# Substitutions in a nanobody designed against L-rhamnose mutarotase

The target was L-rhamnose mutarotase from Microbacterium, an enzyme that interconverts the anomers of rhamnose.

Target sequence: MITVGRRTRIRPGHEADYARIHARVPEAVASAIHRSGVVRWHIWLDGSTLFHSIDTTAGYAAFLDEIGALGPVDPAWDAVIADLLESGPDDDRVLELVWALDDAGQHGGVQP

Starting nanobody: EVQLVESGGGLVQAGGSLRLSCVASGITVSESILAWYRQPPGNERDWVATITRKQTVYADSVKGRFTVSRDNAKNTLYLQMNSLEPEDTATYYCWDYYKEIWGQGTLVTVSS

Here is the predicted structure of the unmutated complex.
């Protein structure tokens, strides 16, 4: 399992809107994410910043390739999410893993 | 205090055109995420189109035939429907994503 940290930003003033619509993501979207190799996806909100922890079976690049190959799953959802997020050069980044601890022990800070 | 009022429905022959209006109050159409839905007789509401600040997306069944637009001066959302088919017969609703409100609907009947 390969864990990816990601940071995105919400357009200011729409933090509650983002949280509300993520109370239940469309079933087809959630299913596509699972089929594309995601085991767990957590999103935390701090101000307008979102922190993502994404556990993948084969890594984030493989997930992106697989979900991209499906084509648009829910265009209305995609359009809403795109409107709620900032899209500047520093607003969506994959984060460097520094350290992890699980039932199997400690893991190095360098992502696979 | 938010209201959406649809109008412009009626009876039209297959192949014809019709333009629906959704007049908004209590929200600003240009700053909202708005959608058209339709409910065929005896069926569930189906998504037709969504307009955001950045883009407009359409259901596959209406692409190329229907166009969404806004008139900001009139605070009004439009649905231009061309090449109408009997399968387009439904009550059409506008919906605001942020306030989570529906209009009352306007009936479109397409005769063969």
């Amino acid at each position: 399992m390969i864990t990816v940290g990601r940071r995105t930003r919400i357009r200011p003033g729409h933090e509650a809107d983002y949280a509300r619509i993520h109370a239940r993501v469309p079933e087809a979207v959630a299913s596509a994410i699972h089929r594309s190799g995601v085991v767990r996806w957590h999103i935390w909100l701090d101000g307008s910043t979102l922190f993502h922890s994404i556990d993948t079976t084969a890594g984030y690049a493989a997930f992106l390739d697989e979900i991209g190959a499906l084509g648009p799953v829910d265009p209305a959802w995609d359009a809403v999410i795109a409107d709620l997020l900032e899209s500047g050069p520093d607003d969506d980044r994959v984060l460097e893993l520094v350290w992890a601890l699980d039932d199997a022990g400690q893991h190095g800070g360098v992502q696979p | 205090e938010v209201q959406l009022v649809e109008s412009g429905g009626g009876l039209v022959q297959a192949g014809g055109s019709l333009r629906l209006s959704c007049v908004a109050s209590g929200i600003t159409v240009s700053e909202s995420i708005l959608a058209w839905y339709r409910q065929p007789p005896g069926n569930e509401r189906d998504w037709v189109a969504t307009i955001t600040r950045k883009q407009t997306v359409y259901a596959d069944s209406v692409k190329g035939r229907f166009t969404v637009s806004r008139d900001n001066a009139k605070n009004t959302l439009y649905l231009q429907m061309n090449s109408l088919e009997p399968e387009d017969t439904a009550t059409y609703y506008c919906w605001d994503y942020y306030k989570e409100i529906w209009g009352q609907g306007t009936l479109v009947t397409v005769s063969s």

The site centred on a helical stretch of the target, where small nonpolar residues (Pro75, Ala76, Ala79, Val80 and Ala82) led up to Asp83. Beside it lay a polar patch of Arg11, His14, Asp17 and Arg20. The nanobody began with CDR2 along the helical stretch and CDR3 reaching toward the patch.

Numbering is sequential along each chain and follows no antibody scheme. Every structure and binding outcome here was computed, with none measured experimentally.

## 1. Val57Leu + Tyr98His

Val57Leu + Tyr98His gave a far poorer predicted binder than the starting design, which remained the incumbent. In CDR2, Val57 had rested on target Pro75 and Ala79. In CDR3, Tyr98 had hydrogen-bonded to target Arg11 and touched His14, Asp17 and Leu84. The candidate could not be placed reliably on the target, and the effects of its substitutions could not be separated.

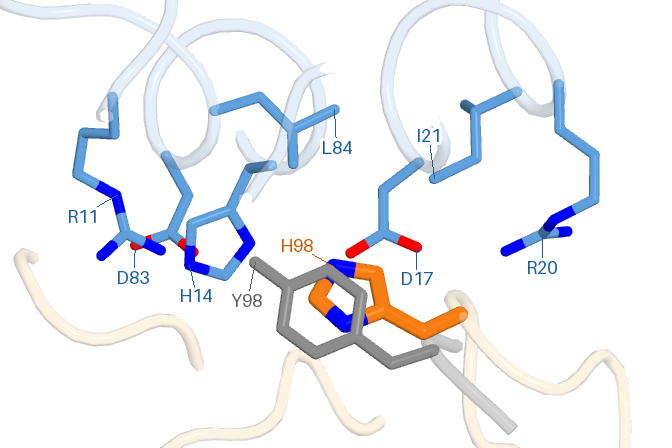
Tyr98His is shown with the old side chain gray, the new one orange, and target residues including Arg11, His14 and Asp17 blue. These views use one predicted model apiece and draw its polar contacts as dashes; only those that persist from model to model count as bonds in the text.

## 2. Tyr98Leu

Tyr98Leu was predicted to bind better and became the incumbent. Leucine kept the packing against target Asp17 and gained a backbone hydrogen bond to Arg20, while giving up Arg11, His14 and Leu84. Binder Glu100 also stopped packing against Arg20. The interface thus improved while shedding contacts, perhaps because a smaller nonpolar side chain let CDR3 settle more comfortably against the patch.

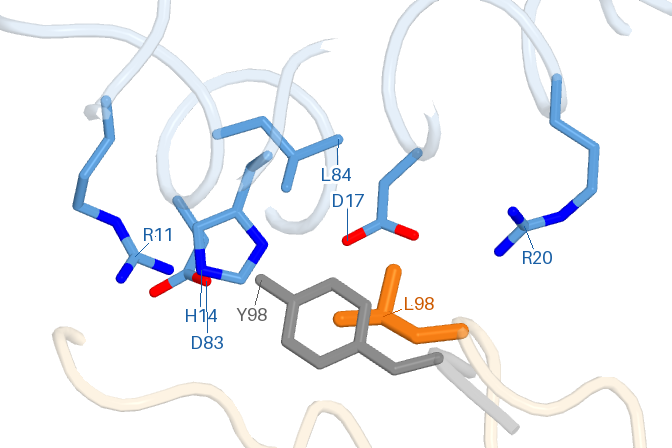
Tyr98Leu appears among target Arg11, His14, Asp17, Arg20 and Leu84.

## 3. Thr52His

Thr52His was expected to hurt badly. This CDR2 threonine had sat against target Ala79 and Asp83, and with histidine there was no dependable model of the complex. An imidazole ring may simply have been too large so close to the helix.

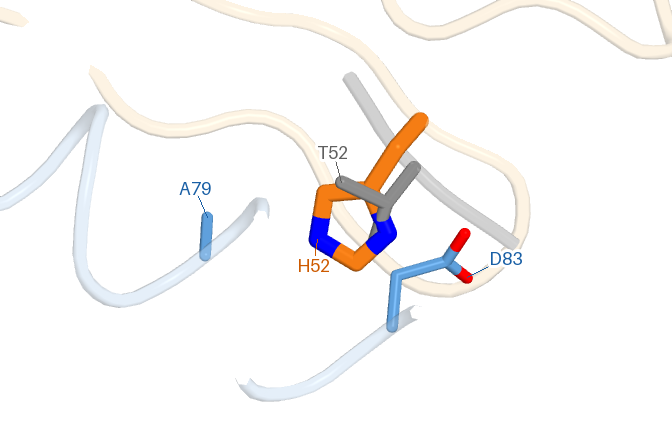
Thr52His is drawn with target Ala79 and Asp83.

## 4. Thr52Tyr + Lys54Arg

The candidate carrying Thr52Tyr + Lys54Arg was expected to be a much weaker binder. Besides replacing the threonine against the helix, it altered binder Lys54, which had hydrogen-bonded to the backbone of target Ala82 and Leu85 and leaned on Asp83. Its binding geometry was uncertain. Crowding at position 52 would fit the histidine result, although arginine could have contributed.

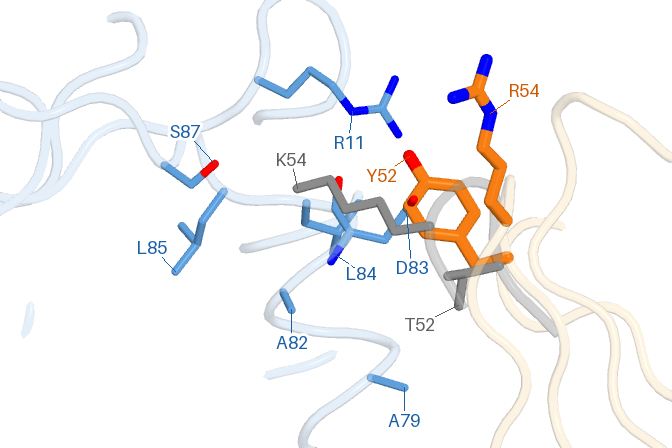
Thr52Tyr + Lys54Arg is overlaid on the earlier design's pose, near target Ala79, Ala82, Asp83 and Leu85.

## 5. Tyr97Phe

With Tyr97Phe, predicted binding was about the same, and the incumbent stayed. The CDR3 ring still lay against target Val80 and now also reached Ile21. The tyrosine hydroxyl therefore seemed dispensable, and the extra nonpolar contact brought no clear benefit.

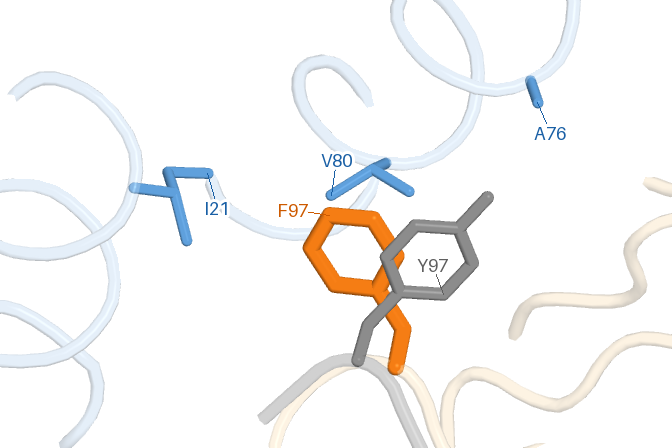
Tyr97Phe is shown beside target Ile21, Ala76 and Val80.

## 6. Arg53Tyr

Arg53Tyr was predicted to bind worse. In CDR2, Arg53 had engaged target Asp83 through a salt bridge and hydrogen bonds involving each partner's backbone, while lying against the similarly charged target Arg11. Tyrosine retained only the bond from its own backbone, and binder Val57 lost touch with target Pro75. Losing the side-chain hold on Asp83 was a plausible cause.

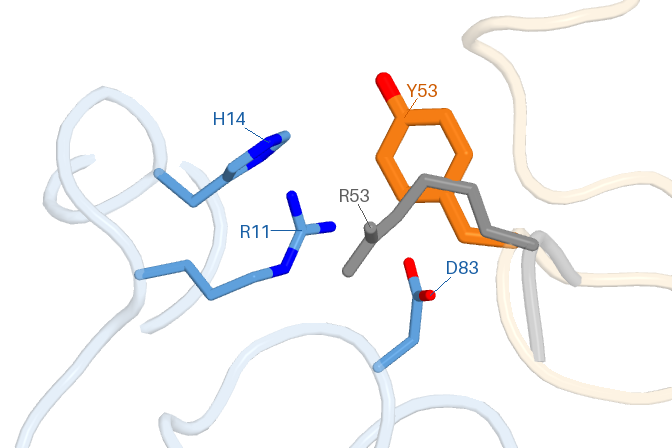
Arg53Tyr appears with target Arg11, His14 and Asp83.

## 7. Thr50Arg + Thr52Asp

Together, Thr50Arg + Thr52Asp made a much poorer predicted binder. Binder Thr50 had only grazed target Ala76, while Thr52 had packed against Ala79 and Asp83. No trustworthy pose emerged. Either change could have been costly, since one brought a long cation toward a nonpolar surface and the other brought an acid toward target Asp83.

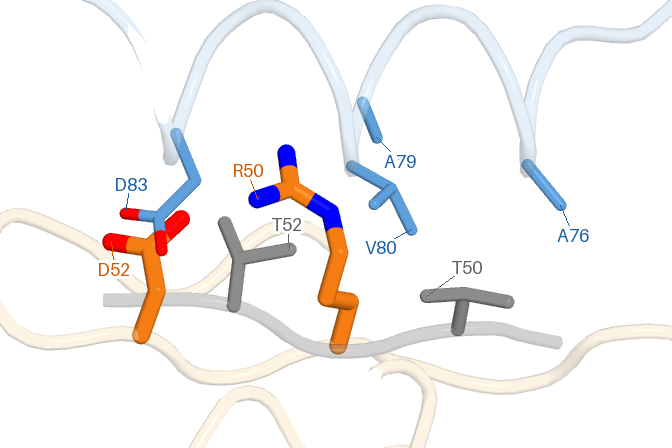
Thr50Arg + Thr52Asp is drawn with target Ala76, Ala79, Val80 and Asp83.

## 8. Arg53Ser

Arg53Ser was expected neither to help nor to hurt, and it was not adopted. Serine kept the backbone hydrogen bond to target Asp83 and also bonded to it through its hydroxyl. The salt bridge disappeared, but so did the positive charge beside target Arg11. Those effects may have cancelled, suggesting that a neutral hydrogen-bond donor was enough here.

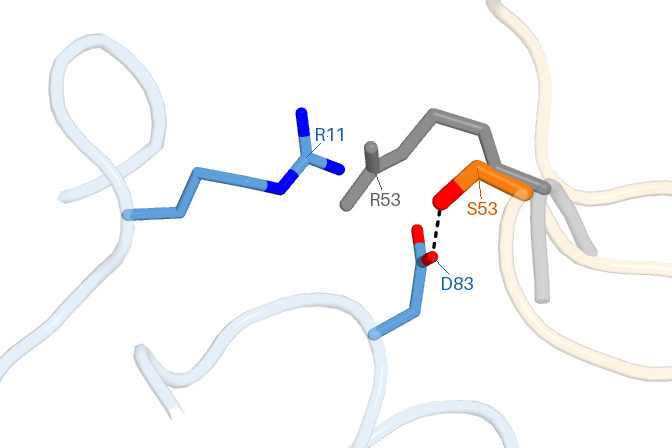
Arg53Ser is shown with target Arg11 and Asp83.

## 9. Thr50Arg

On its own, Thr50Arg was predicted to bind far worse, and its position on the target was unresolved. Arginine was therefore damaging without any change at binder position 52. Although threonine had scarcely met target Ala76, there may have been little room for anything long and charged.

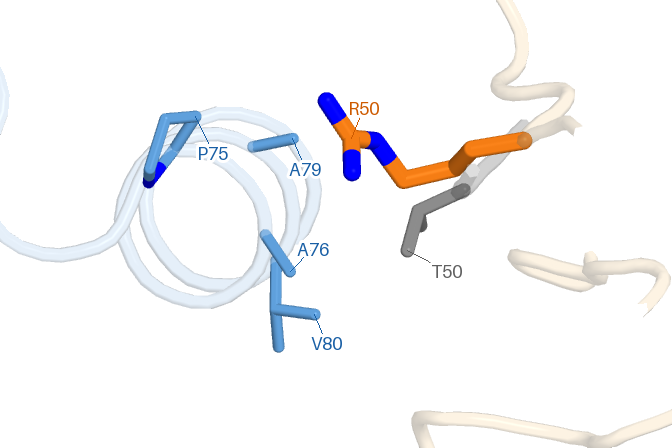
Thr50Arg appears near target Pro75, Ala76, Ala79 and Val80.

## 10. Gln55Glu + Tyr97Asn

Gln55Glu + Tyr97Asn produced a better predicted binder, and both substitutions joined Leu98 in the incumbent. Glu55 in CDR2 lay against target Ala79 as glutamine had, and Asn97 met target Val80 as tyrosine had. These unchanged contacts did not explain the gain, which could have come from the added negative charge, the smaller CDR3 side chain or both.

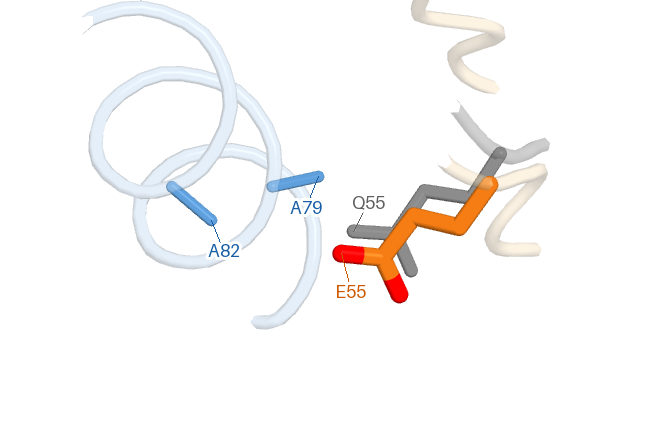
Gln55Glu is drawn beside target Ala79 and Ala82.

## 11. Thr52Leu + Val57Ile

Thr52Leu + Val57Ile was expected to hurt severely. Leu52 added target Val80 to the existing Ala79 and Asp83 contacts, but Ile57 only skimmed Pro75, Ala76 and Ala79. Binder Lys54 lost its hydrogen bond to the target Ala82 backbone and its packing against Ala82 and Asp83, although binder Arg53 gained packing against Asp83. Extra bulk at either position may have shifted CDR2 out of its fit.

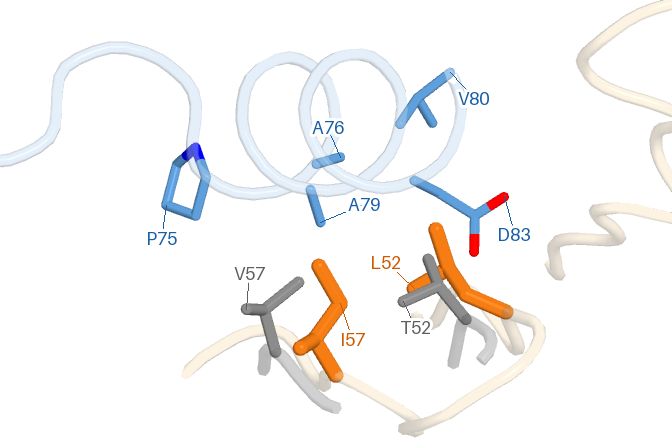
Thr52Leu + Val57Ile is shown along target Pro75, Ala76, Ala79, Val80 and Asp83.

## 12. Leu98Tyr

The reversion Leu98Tyr was expected to give a much weaker binder. Tyrosine touched target His14 and Asp17 and hydrogen-bonded to Asp83. The backbone bond to target Arg20 moved from binder residue 98 to Asn97, and binder Glu100 packed against Arg20 again. Echoing candidate 2, this suggested that how CDR3 sat mattered more than how much it touched.

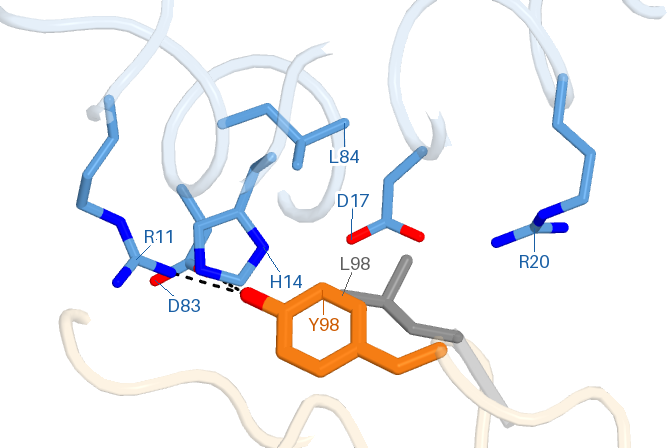
Leu98Tyr appears among target His14, Asp17, Arg20 and Asp83.

## 13. Glu55Gln + Asn97Leu

With Glu55Gln + Asn97Leu, the nanobody was predicted to bind far worse. The positions still met target Ala79 and Val80, respectively, while binder Lys54 lost its packing against target Ala82. That small difference hardly explained so large a drop, and the paired change left the value of Glu55 alone unsettled.

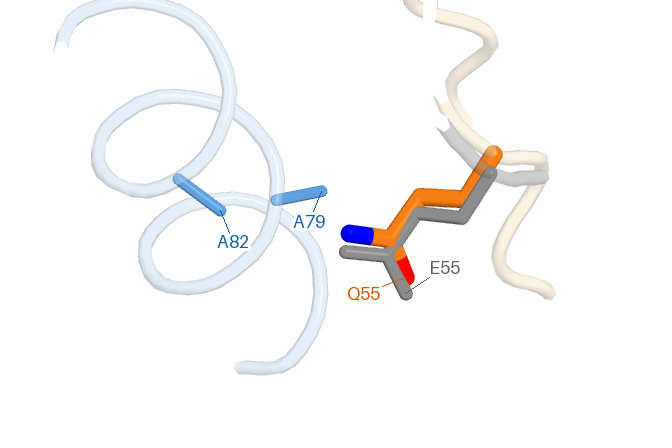
Glu55Gln is drawn with target Ala79 and Ala82.

## 14. Asn97Gly

Asn97Gly yielded a poorer predicted binder. Without a side chain, the position lost target Val80 and merely brushed Ile21. The missing packing was a likely cost, and glycine may also have made CDR3 more flexible.

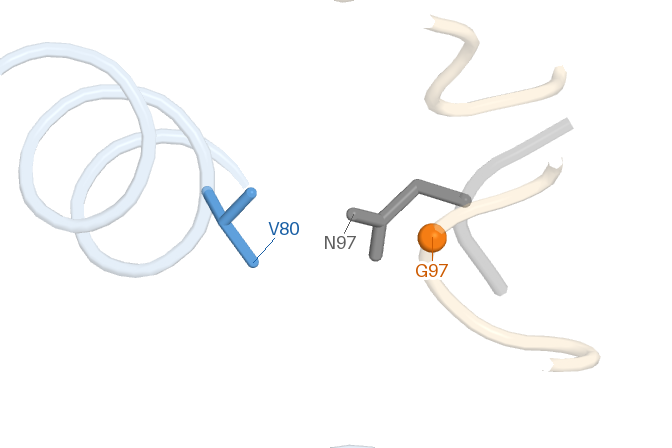
Asn97Gly is shown next to target Val80.

## 15. Arg53Asp

The charge reversal Arg53Asp was expected to hurt. Aspartate formed a salt bridge with target Arg11, but it gave up the bonds to target Asp83 and put a like charge beside it. Binder Lys54 also came near the positive Arg11 and stopped packing against target Ala82. Pairing with Arg11 apparently could not replace the hold on Asp83.

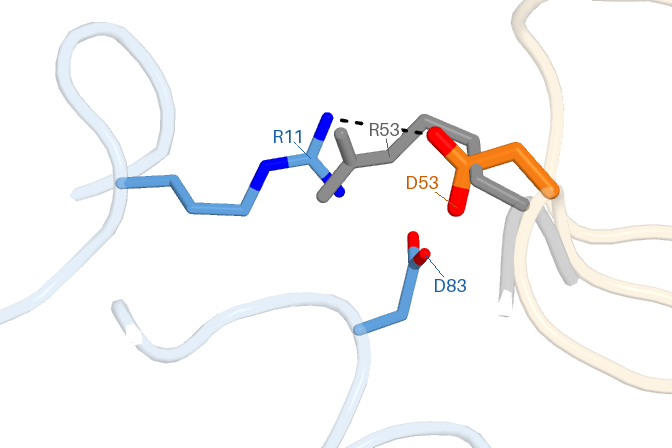
Arg53Asp appears with target Arg11 and Asp83.

## 16. Arg53Tyr + Leu98Arg

Arg53Tyr + Leu98Arg was a far poorer predicted binder, with no reliable bound arrangement. Tyrosine at 53 had already been unfavorable alone. Arginine at 98 replaced the leucine lying against target Asp17, and although it might have paired with that acid, target Arg11 and Arg20 could have repelled it.

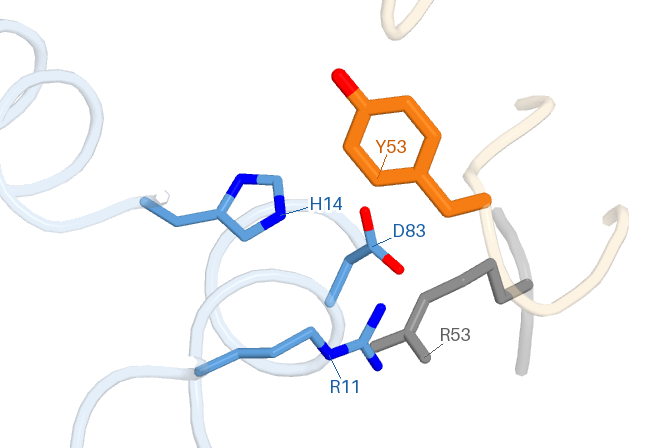
Arg53Tyr is drawn near target Arg11, His14 and Asp83.

## 17. Arg53Tyr + Leu98Ile

Combining Arg53Tyr + Leu98Ile was expected to make a much weaker binder. Tyr53 again kept only its backbone bond to target Asp83, and binder Val57 again lost target Pro75. Ile98 preserved leucine's contacts with target Asp17 and Arg20 and added Leu84. The visible losses were thus in CDR2, though a cost from isoleucine's different branching could not be excluded.

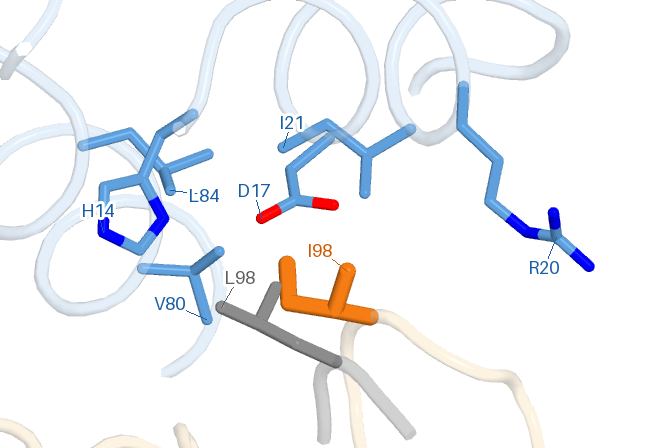
Leu98Ile is shown among target His14, Asp17, Arg20 and Leu84.

## 18. Val57Ile + Leu98Ser

Val57Ile + Leu98Ser was predicted to bind much worse, and the complex could not be modelled with confidence. Isoleucine enlarged the side chain facing target Pro75 and Ala79, while serine removed the nonpolar bulk beside target Asp17. Either could have been responsible.

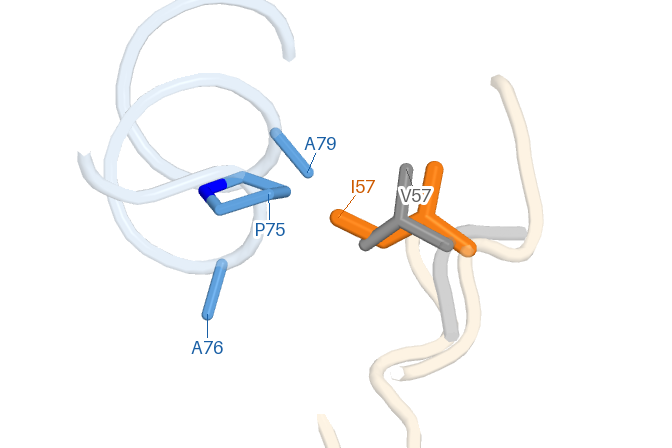
Val57Ile appears beside target Pro75, Ala76 and Ala79.

## 19. Leu98Gln + Glu100Gly

Leu98Gln + Glu100Gly was expected to hurt greatly. Gln98 kept leucine's contacts and added hydrogen bonds to target His14 and Asp17, and binder Asn97 gained a backbone bond to target Arg20. Gly100, however, lost the salt bridge to Arg20 and made no lasting contact. The new bonds, which would compete with water, may not have repaid that loss, but neither substitution was tested alone.

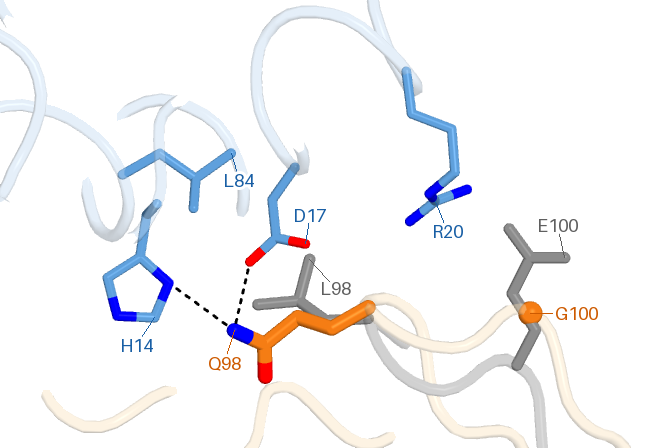
Leu98Gln + Glu100Gly is drawn with target His14, Asp17, Arg20 and Leu84.

## The final design and what the target wants

Candidate 10 was the best overall. It carried Gln55Glu + Tyr97Asn + Tyr98Leu, had a confidently modelled interface, and was predicted to bind far better than the starting nanobody.

Final sequence: EVQLVESGGGLVQAGGSLRLSCVASGITVSESILAWYRQPPGNERDWVATITRKETVYADSVKGRFTVSRDNAKNTLYLQMNSLEPEDTATYYCWDNLKEIWGQGTLVTVSS

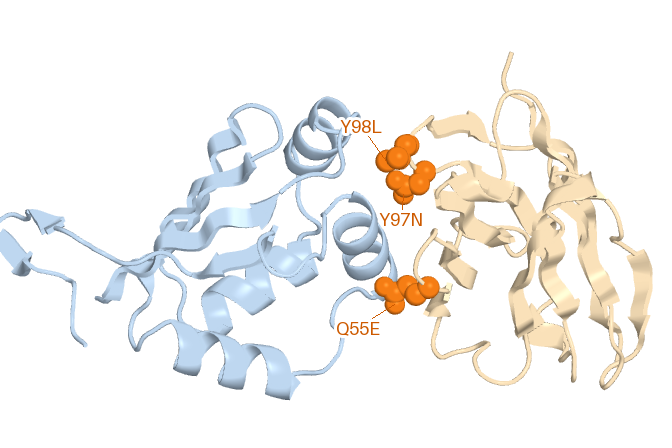
The whole final complex is shown with the target pale blue, the binder pale orange, and side chains that differ from the start as orange spheres.

The predictions favored a CDR2 that fitted closely along the target helix, with compact side chains at binder Thr50, Thr52 and Val57. At position 53 they favored a side chain able to bond to target Asp83, with arginine and serine about equal. Binder Lys54 bonded to the backbone of target Ala82 and Leu85. Binder Ile33 in CDR1 and Trp47 in the framework supplied nonpolar packing against target Val80 and Ala76, respectively, but were never varied.

In CDR3, the best-supported preference was leucine over tyrosine at 98, with its side chain against target Asp17 and its backbone bonded to Arg20. Position 97 did better with asparagine reaching target Val80 than with glycine, although the gain from Asn97 and Glu55 could be assigned only to the pair. The favored design also kept an acid at 100, opposite target Arg20.

The predictions argued against arginine at binder position 50, histidine at 52, and tyrosine or aspartate at 53. Other replacements at 52 and larger residues at 57 also fared badly, though only tried in combinations. Added contacts were a poor guide to predicted binding, especially when the existing fit around target Asp83 or Arg20 was disturbed.